Designing an antibody Fv against a bacterial protein annotated as NMDAR2C

The target is a bacterial protein annotated as the N-methyl-D-aspartate receptor NMDAR2C subunit.

Target sequence: MPNVVQWRQLWTRLGVGKPDAALFERLIACYSEPHRRYHTVRHLDECFGKLEELRTEANHPEEVVELALWFHDAVYDTRRQDNEAKSAEWARATARAANLAAAVGQRVQRLIMATCHDAKPKEPDEKVLVDVDLSILGESAERFDEYEDQVREEYSWVPDDVFWKKRREILKRFLERAAIFNTRKFIQAYEARARANLERSIKRRGV

Starting Fv, with its heavy chain (HC) and light chain (LC) each numbered sequentially: VH: QVQLVQSGAEVKKPGASVKVSCETSGYTSTEHTISWVRQAPGHGLEWMGWINTNYGVANYAQKLQGRVTMTTDTSTSTAYMELRSLRSDDTAVYYCARRDPSPIGDIYWGQGTLVTVSS VL: DIQMTQSPSSVSASVGDRVTITCRASQGFDNNLAWFQHKPGKAPKLLIYAISKLASGVPSRFSGSGSGTDFTLTISSLQPEDFATYYCQQSDLGSVTFGQGTRLEIK

Modelled complex:
Amino acid sequence: MPNVVQWRQLWTRLGVGKPDAALFERLIACYSEPHRRYHTVRHLDECFGKLEELRTEANHPEEVVELALWFHDAVYDTRRQDNEAKSAEWARATARAANLAAAVGQRVQRLIMATCHDAKPKEPDEKVLVDVDLSILGESAERFDEYEDQVREEYSWVPDDVFWKKRREILKRFLERAAIFNTRKFIQAYEARARANLERSIKRRGV
Amino acid sequence: QVQLVQSGAEVKKPGASVKVSCETSGYTSTEHTISWVRQAPGHGLEWMGWINTNYGVANYAQKLQGRVTMTTDTSTSTAYMELRSLRSDDTAVYYCARRDPSPIGDIYWGQGTLVTVSS
Amino acid sequence: DIQMTQSPSSVSASVGDRVTITCRASQGFDNNLAWFQHKPGKAPKLLIYAISKLASGVPSRFSGSGSGTDFTLTISSLQPEDFATYYCQQSDLGSVTFGQGTRLEIK
């Protein structure tokens, strides 16, 4: 589970001598919000584990990708269309307040915006972060089905037919790609299971 | 079977503090939050805040900010709510409640703790 | 802070009656509305979660509906054990808010 030691070590690797412990607590509070079912501290923990699997695929500072992960779902309200933008703005402001170079803040912001999943990532660090965020698709059938139930509950205010129609469209778009994942390692490890999971989900709710 | 057992009733004078405990049993190893809710006589339910039991990170109702502190002791599976600078309108039954992210739809409640604030 | 306003504040009804209780949110950012039953000396009991989903062990005479800012609890045929105070709850956006309650009394 993510902890304050990991947080302090991240900031040390970024060159910051006095990590903000109050900010760590604010982020944990965000990921502990009562409406969250999937987008919790458990999601962060799973993402950090997946990031470790991809460290040999990274050609950029791992610290910037890790910082982006901490913030990528920090703002999460299912009625809004701008959660990633607000999360990215917070991350960029945090980098500025910590006196990191402006390019670092801009890179963190771009990385978080890539998690919108509306286009294929272009840059190597974007591919890493996007693959980490999508890795849930390639988990066991049991974990994937749990994840779908959790997201369904986060959108409980949406009628079933509307929710599953939109969900099915999103899953079909992933299946239309030559590869769902963007890194060689995750294609090898997770692509086949992800496709099986998505096809099973569409079949269960399609007709 | 999840059970939440709270500490016993307390009588306090204005200006004092009270600390109510909530011990969880029958539960294993998932992240969860403990919410605190109170009901004053003749009034409805009032949410006081919640705490993430793994991290000890809390979020408080704005009305109570500055007077309430929520803590946990993971070694005893016990959550605590401390309310300071007590007033007569803090007389209430105080409940702890637990709601896990999964499975959804189950809430487990403590039995309630009556706190009476009188001179 | 999101405010939840219930109507009516109390209702007097007979066994077998249909009762409707409403809850209005001050803003539309609520996606996890619940209904609770509370009897004196007991902990609150969850009836409905996610606007319309029946909690485990709750009789089918209870139902929930609503959208936007307006939500309704309906008891289709009152039973003697249903006389209690009912609360709506919103649990989104890092905070939790109860309505002020509706007391359901025997006529």

Nothing here comes from a binding experiment; every structure and every outcome is computed.

What happens if we change LC Asp30 to Ser, in CDR-L1? The modelled interaction gets stronger, and this becomes the best design so far. Both side chains only graze Arg79, in a target loop, so the contacts do not explain the gain. Removing a negative charge near the target's Asp77 may help.

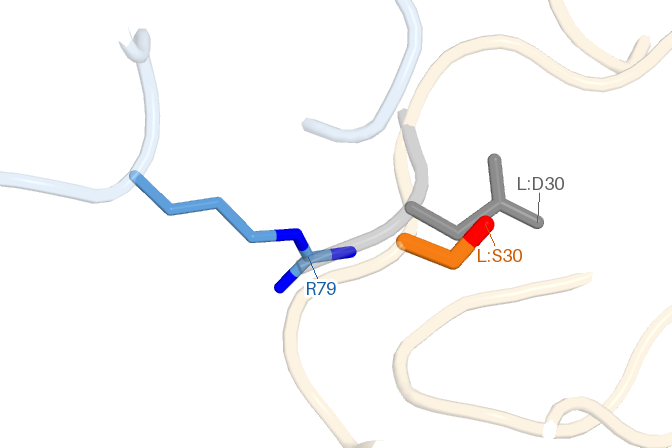
LC Asp30 to Ser beside target Arg79, with the old side chain gray, the new one orange and the target's residues blue. Each close-up shows one of several predicted models, with close polar atoms joined by dashes; the text counts only contacts that most of the models share.

What about two aromatic rings together, HC Ile104 to Trp and LC Asn32 to Phe? The pair gives a predicted gain, and both are carried forward. In CDR-H3, HC Ile104 has no consistent contact in the previous design, whereas Trp lies against Arg152 and Glu153 on a target helix and makes a backbone hydrogen bond to Glu153. LC residue 32 trades the target's His35 for Arg37, which HC Arg99 now also touches, while HC Glu31 loses a hydrogen bond to the backbone of target Val41. Flat rings plausibly suit these long arginine side chains, though neither change can claim the credit alone.

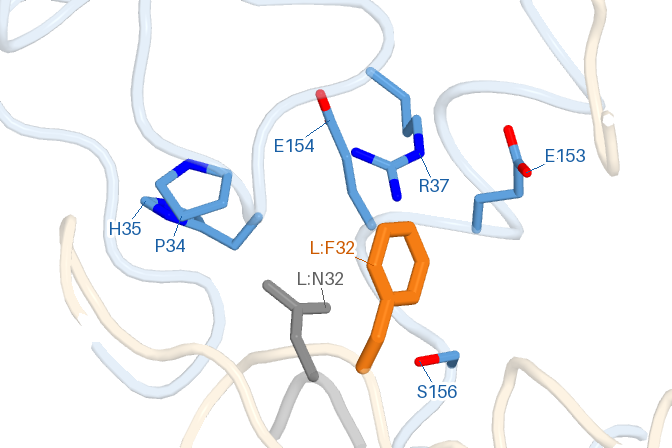
LC Asn32 to Phe among target Pro34, His35, Arg37, Glu153, Glu154 and Ser156.

How does CDR-H3 respond to HC Pro103 to His? The result is a large predicted loss, and the proline stays. It rests against the target's Asp149, while histidine finds no lasting partner. The pose shifts, HC Trp104 loses its contact with target Arg152 and its hydrogen bond to Glu153, and HC Arg99 leaves target Arg37. Proline restricts the backbone, so it probably holds the loop in a shape that presents these neighbours.

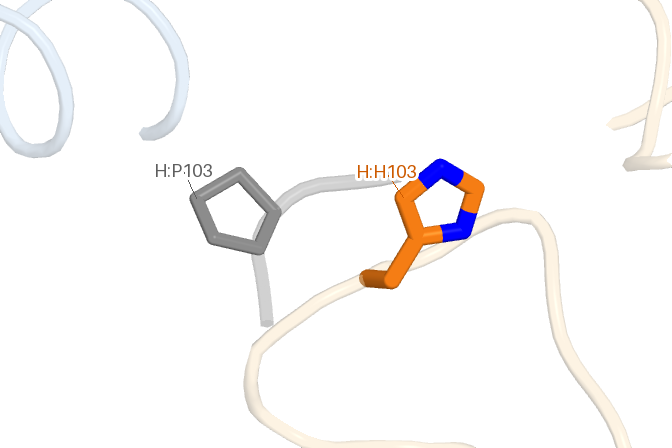
HC Pro103 to His, with the old binder laid onto the new pose and no target residue near enough to draw.

Suppose we pair HC Glu31 to Asp with LC Ser91 to Tyr? The modelled interaction gets weaker, and neither is kept. In CDR-H1, the glutamate has no regular partner and the shorter aspartate just brushes the target's Arg42. In CDR-L3, tyrosine meets target Pro34, as serine already does. LC Phe32 even gains a contact with target Glu154, so the contacts leave this loss unexplained.

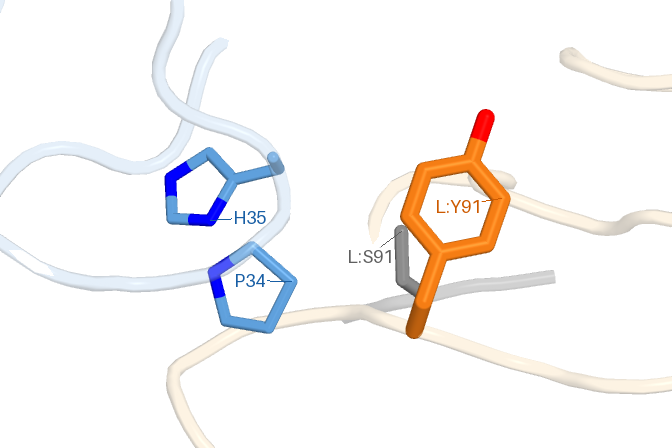
LC Ser91 to Tyr next to target Pro34 and His35.

What does HC Pro101 to Val do, elsewhere in CDR-H3? It weakens the modelled interaction sharply and is dropped. Neither residue keeps any contact with the target, yet HC Arg99, Pro103 and Trp104 lose their respective contacts with target Arg37, Asp149 and Arg152. The likely lesson is that a residue can serve the interface from a distance, by setting the shape of its loop.

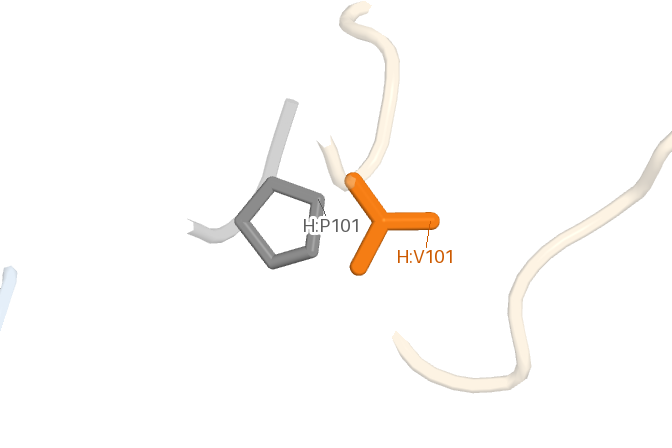
HC Pro101 to Val, with no target residue close enough to be shown.

And if HC Thr30 to Ile accompanies HC Pro103 to His? We get a large predicted loss, so the best design so far stands. In CDR-H1, isoleucine reaches the target's Met1, where threonine has no stable contact. HC Trp104 picks up target Arg37, and LC Lys53 forms a salt bridge with target Glu153. But the contact with target Asp149 goes, along with the same neighbouring contacts that HC His103 costs on its own. That change could account for the whole loss, so we learn little about the isoleucine.

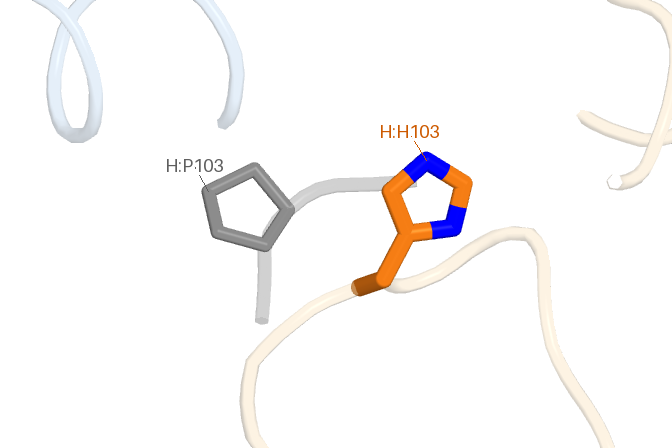
HC Pro103 to His, with the old binder overlaid on the new pose and no target residue within drawing range.

How do HC Glu31 to Asp and HC Pro101 to Val fare together? The modelled interaction is much weaker, and both are discarded. Neither position holds onto the target before or after. CDR-H3 again gives up target Arg37, Asp149 and Arg152, just as with the valine alone, which points to the missing proline as the main cause.

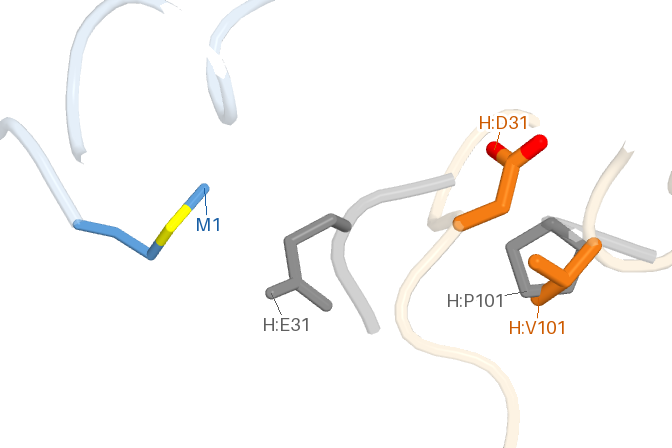
HC Glu31 to Asp and HC Pro101 to Val, shown with target Met1.

Back in CDR-L1, what comes of LC Ser30 to Trp? A large predicted loss follows, and serine remains. In the best design so far, this serine hydrogen-bonds to the target's Asp77 and leans on Arg79. Tryptophan has only a backbone hydrogen bond to Arg79. LC Asn31 gains hydrogen bonds to target Thr78 and Ser156, but HC Trp104 loses target Arg152. Perhaps so large a ring can be housed only by disturbing the fit elsewhere.

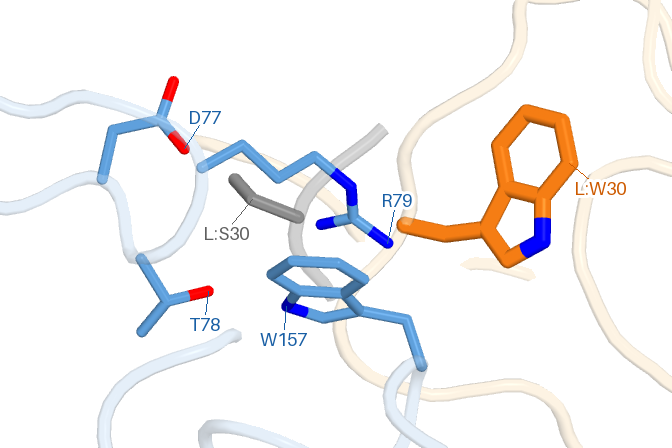
LC Ser30 to Trp near target Asp77, Thr78, Arg79 and Trp157.

What about its neighbour, LC Phe29 to Val? This weakens the modelled interaction greatly and is not kept. Phenylalanine only skims the target's Arg79, while valine makes a backbone hydrogen bond to it, and LC Asn31 gains one to target Thr78. However, LC Asp92 now sits close to target Asp77. Repulsion between those acids may outweigh the new bonds, or the ring may be needed to support CDR-L1.

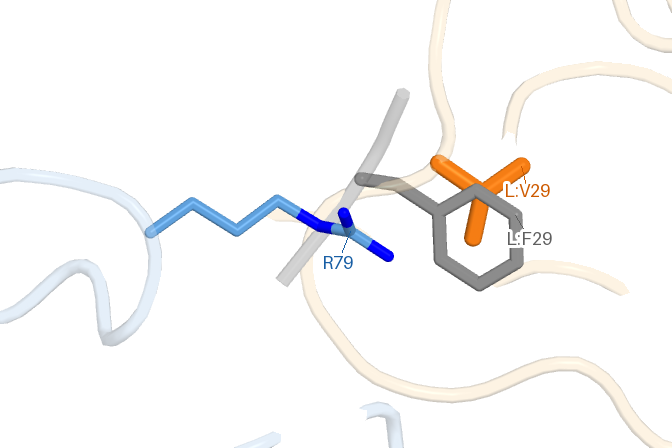
LC Phe29 to Val alongside target Arg79.

What if we restore the starting residue with LC Ser30 to Asp? The predicted loss is large, so we stay with serine. Aspartate still touches the target's Arg79 but lacks the hydrogen bond to Asp77. Although LC Val96 gains target Pro34, HC Trp104 loses both its contact with target Arg152 and its bond to Glu153. This agrees with the first round and suggests that an acid is unwelcome so near Asp77, even with an arginine at hand.

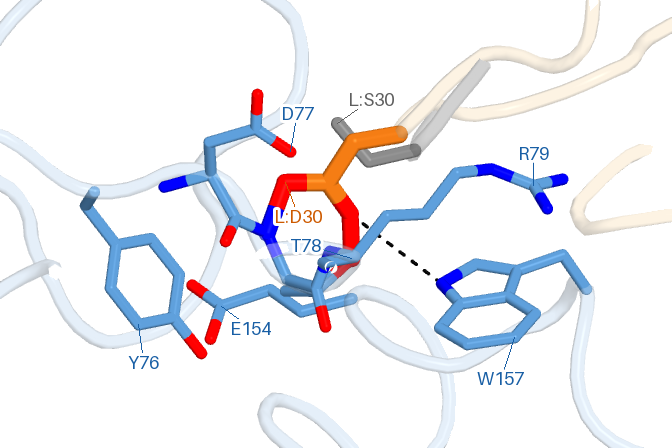
LC Ser30 to Asp with target Tyr76, Asp77, Thr78, Arg79, Glu154 and Trp157.

Now take HC Thr30 to Ile, HC His32 to Asp and LC Asp92 to Tyr together: what would you expect? The modelled interaction becomes much stronger, and all three enter the best design so far. Where threonine has no settled contact, HC Ile30 nestles against the target's Met1, Val41, Arg42 and Asp45. Nearby, HC Glu31 now hydrogen-bonds to target Thr40 and touches Arg42, and HC Tyr55 reaches target Met1. In CDR-L3, the unengaged aspartate gives way to a tyrosine that lies against target Asp77 and hydrogen-bonds to it. HC residue 32 stays out of contact in either form. Covering a partly hydrophobic patch and offering Asp77 a hydrogen-bond donor both make chemical sense, but this round cannot divide the credit.

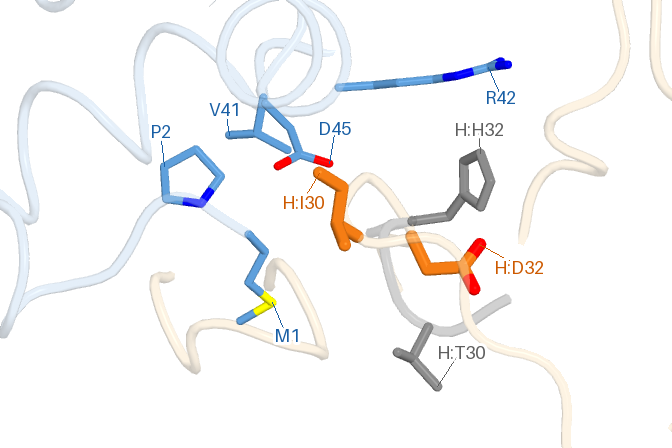
HC Thr30 to Ile and HC His32 to Asp, with the old binder laid onto the new pose, near target Met1, Pro2, Val41, Arg42 and Asp45.

Where do HC Tyr55 to Gln and LC Tyr92 to Phe take us? They bring a large predicted loss, and both tyrosines stay. In CDR-H2, HC Tyr55 fits among the target's Met1, Pro2, Phe24, Ile28 and Val41 and hydrogen-bonds to the backbone of Pro2. Glutamine has no ring to fill that hydrophobic site, and phenylalanine has no hydroxyl for target Asp77. Either could matter, but the new complex cannot be modelled reliably enough to read its contacts.

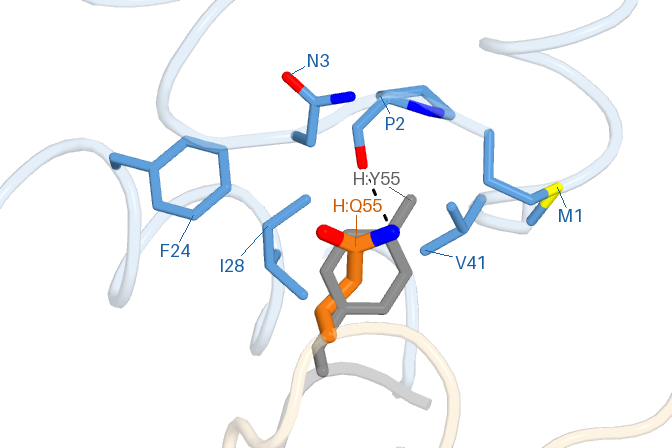
HC Tyr55 to Gln with target Met1, Pro2, Asn3, Phe24, Ile28 and Val41.

What happens with HC Tyr55 to Leu plus LC Ile51 to Trp? The modelled interaction is far weaker, and the pair is set aside. Again the binder's placement is too uncertain to interpret. Leucine is hydrophobic, but lacks tyrosine's reach and hydroxyl. In CDR-L2, LC Ile51 sits against the target's Trp157, where a bigger side chain might crowd. Both rounds that replace HC Tyr55 lose a dependable pose, which suggests it is an anchor, although neither tests it alone.

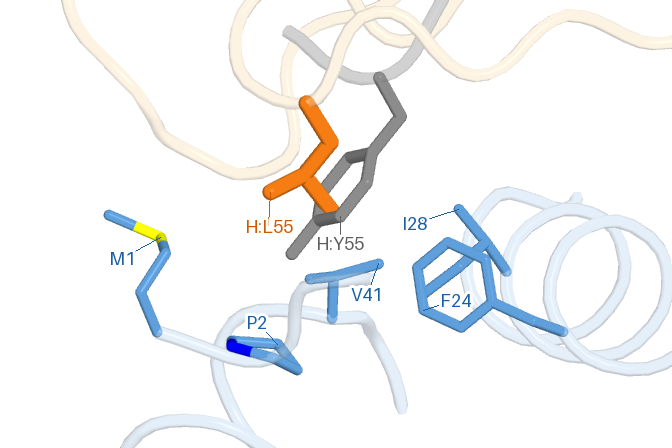
HC Tyr55 to Leu amid target Met1, Pro2, Phe24, Ile28 and Val41.

How about HC Trp50 to Asn with LC Ala50 to Asn? The outcome is a large predicted loss, and neither is retained. HC Trp50, in CDR-H2, covers the target's Ala29, Ser32 and Pro34, while asparagine there makes no lasting contact. LC Ala50, in CDR-L2, just grazes target Ser156, whereas its replacement touches target Lys86 and hydrogen-bonds to Glu89. Those contacts belong to a different pose and come at the expense of the original fit.

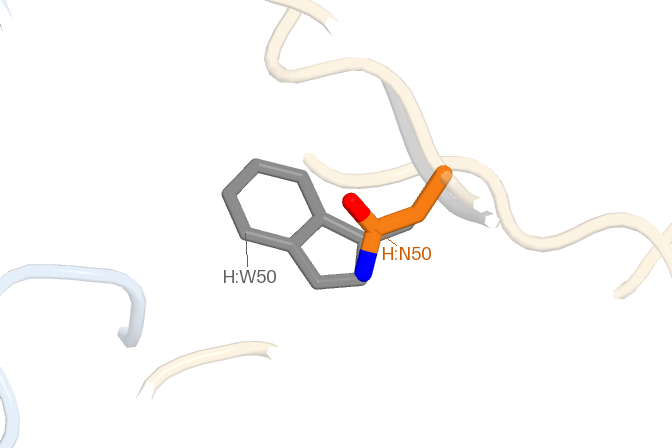
HC Trp50 to Asn, with the old binder overlaid on the new pose and no target residue close enough to appear.

What is the effect of LC Ser30 to His? The modelled interaction is essentially unchanged, and serine is kept. By now the serine holds the target's Arg79 through a backbone hydrogen bond. Histidine preserves it and adds another bond to Arg79, while LC Asn31 loses its bond to target Thr78. The trade seems even, so this position can take more than a tiny side chain.

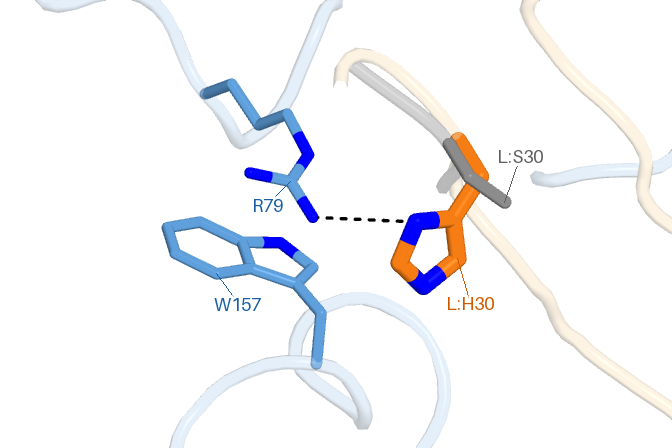
LC Ser30 to His beside target Arg79 and Trp157.

And HC Trp50 to Thr, on its own? The modelled interaction weakens greatly, and tryptophan stays. Threonine hardly reaches the target's Pro34 and leaves Ala29 and Ser32 uncovered. HC Asn59 gains a hydrogen bond to the backbone of target Ala29, but LC Ile51 loses target Trp157. This isolates the tryptophan's importance, and with the asparagine result it suggests that small polar residues cannot replace its broad ring.

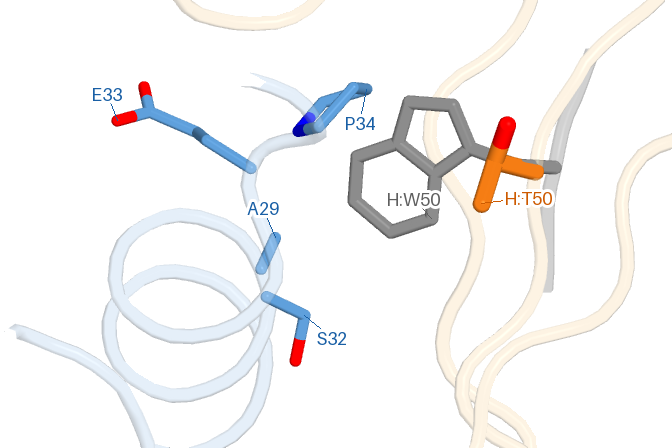
HC Trp50 to Thr near target Ala29, Ser32, Glu33 and Pro34.

The best design overall comes from round eleven, with a confidently modelled interface and a large predicted gain over the start. It carries HC Ile30, Asp32 and Trp104, and LC Ser30, Phe32 and Tyr92.

Final sequence: VH: QVQLVQSGAEVKKPGASVKVSCETSGYTSIEDTISWVRQAPGHGLEWMGWINTNYGVANYAQKLQGRVTMTTDTSTSTAYMELRSLRSDDTAVYYCARRDPSPWGDIYWGQGTLVTVSS VL: DIQMTQSPSSVSASVGDRVTITCRASQGFSNFLAWFQHKPGKAPKLLIYAISKLASGVPSRFSGSGSGTDFTLTISSLQPEDFATYYCQQSYLGSVTFGQGTRLEIK

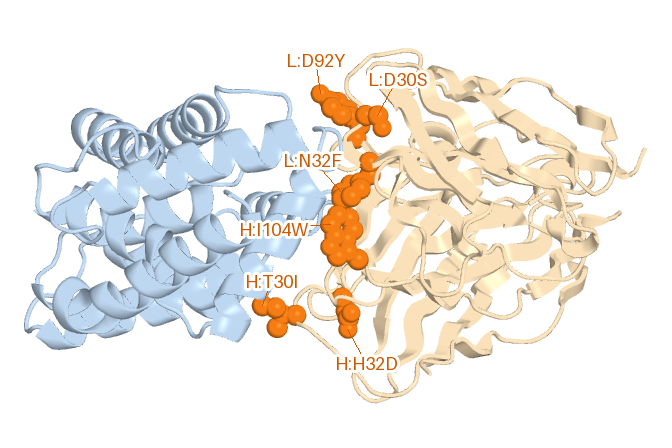
The final complex, with the target pale blue, the binder pale orange and the side chains that differ from the start as orange spheres.

So what does this target want from a binder? The predictions favor large aromatics in CDR-H2: HC Trp50 over the target's Ala29, Ser32 and Pro34, and HC Tyr55 in the hydrophobic site around target Pro2, Phe24 and Ile28, with HC Ile30 covering target Met1 and Val41 next door. They favor keeping HC Pro101 and Pro103, which appear to position HC Trp104 against target Arg152 and Glu153, and they favor LC Phe32 beside target Arg37. Along the target loop from Asp77 to Arg79, they favor neutral hydrogen-bonding side chains, namely LC Tyr92 and serine or histidine at LC position 30. Support is firmest for HC Trp50, the two prolines and LC positions 29 and 30, which are tested singly.

The predictions argue against acids near target Asp77, tryptophan at LC position 30, shrinking LC Phe29 or the CDR-H2 aromatics, and replacing either CDR-H3 proline, even the one that does not touch the target.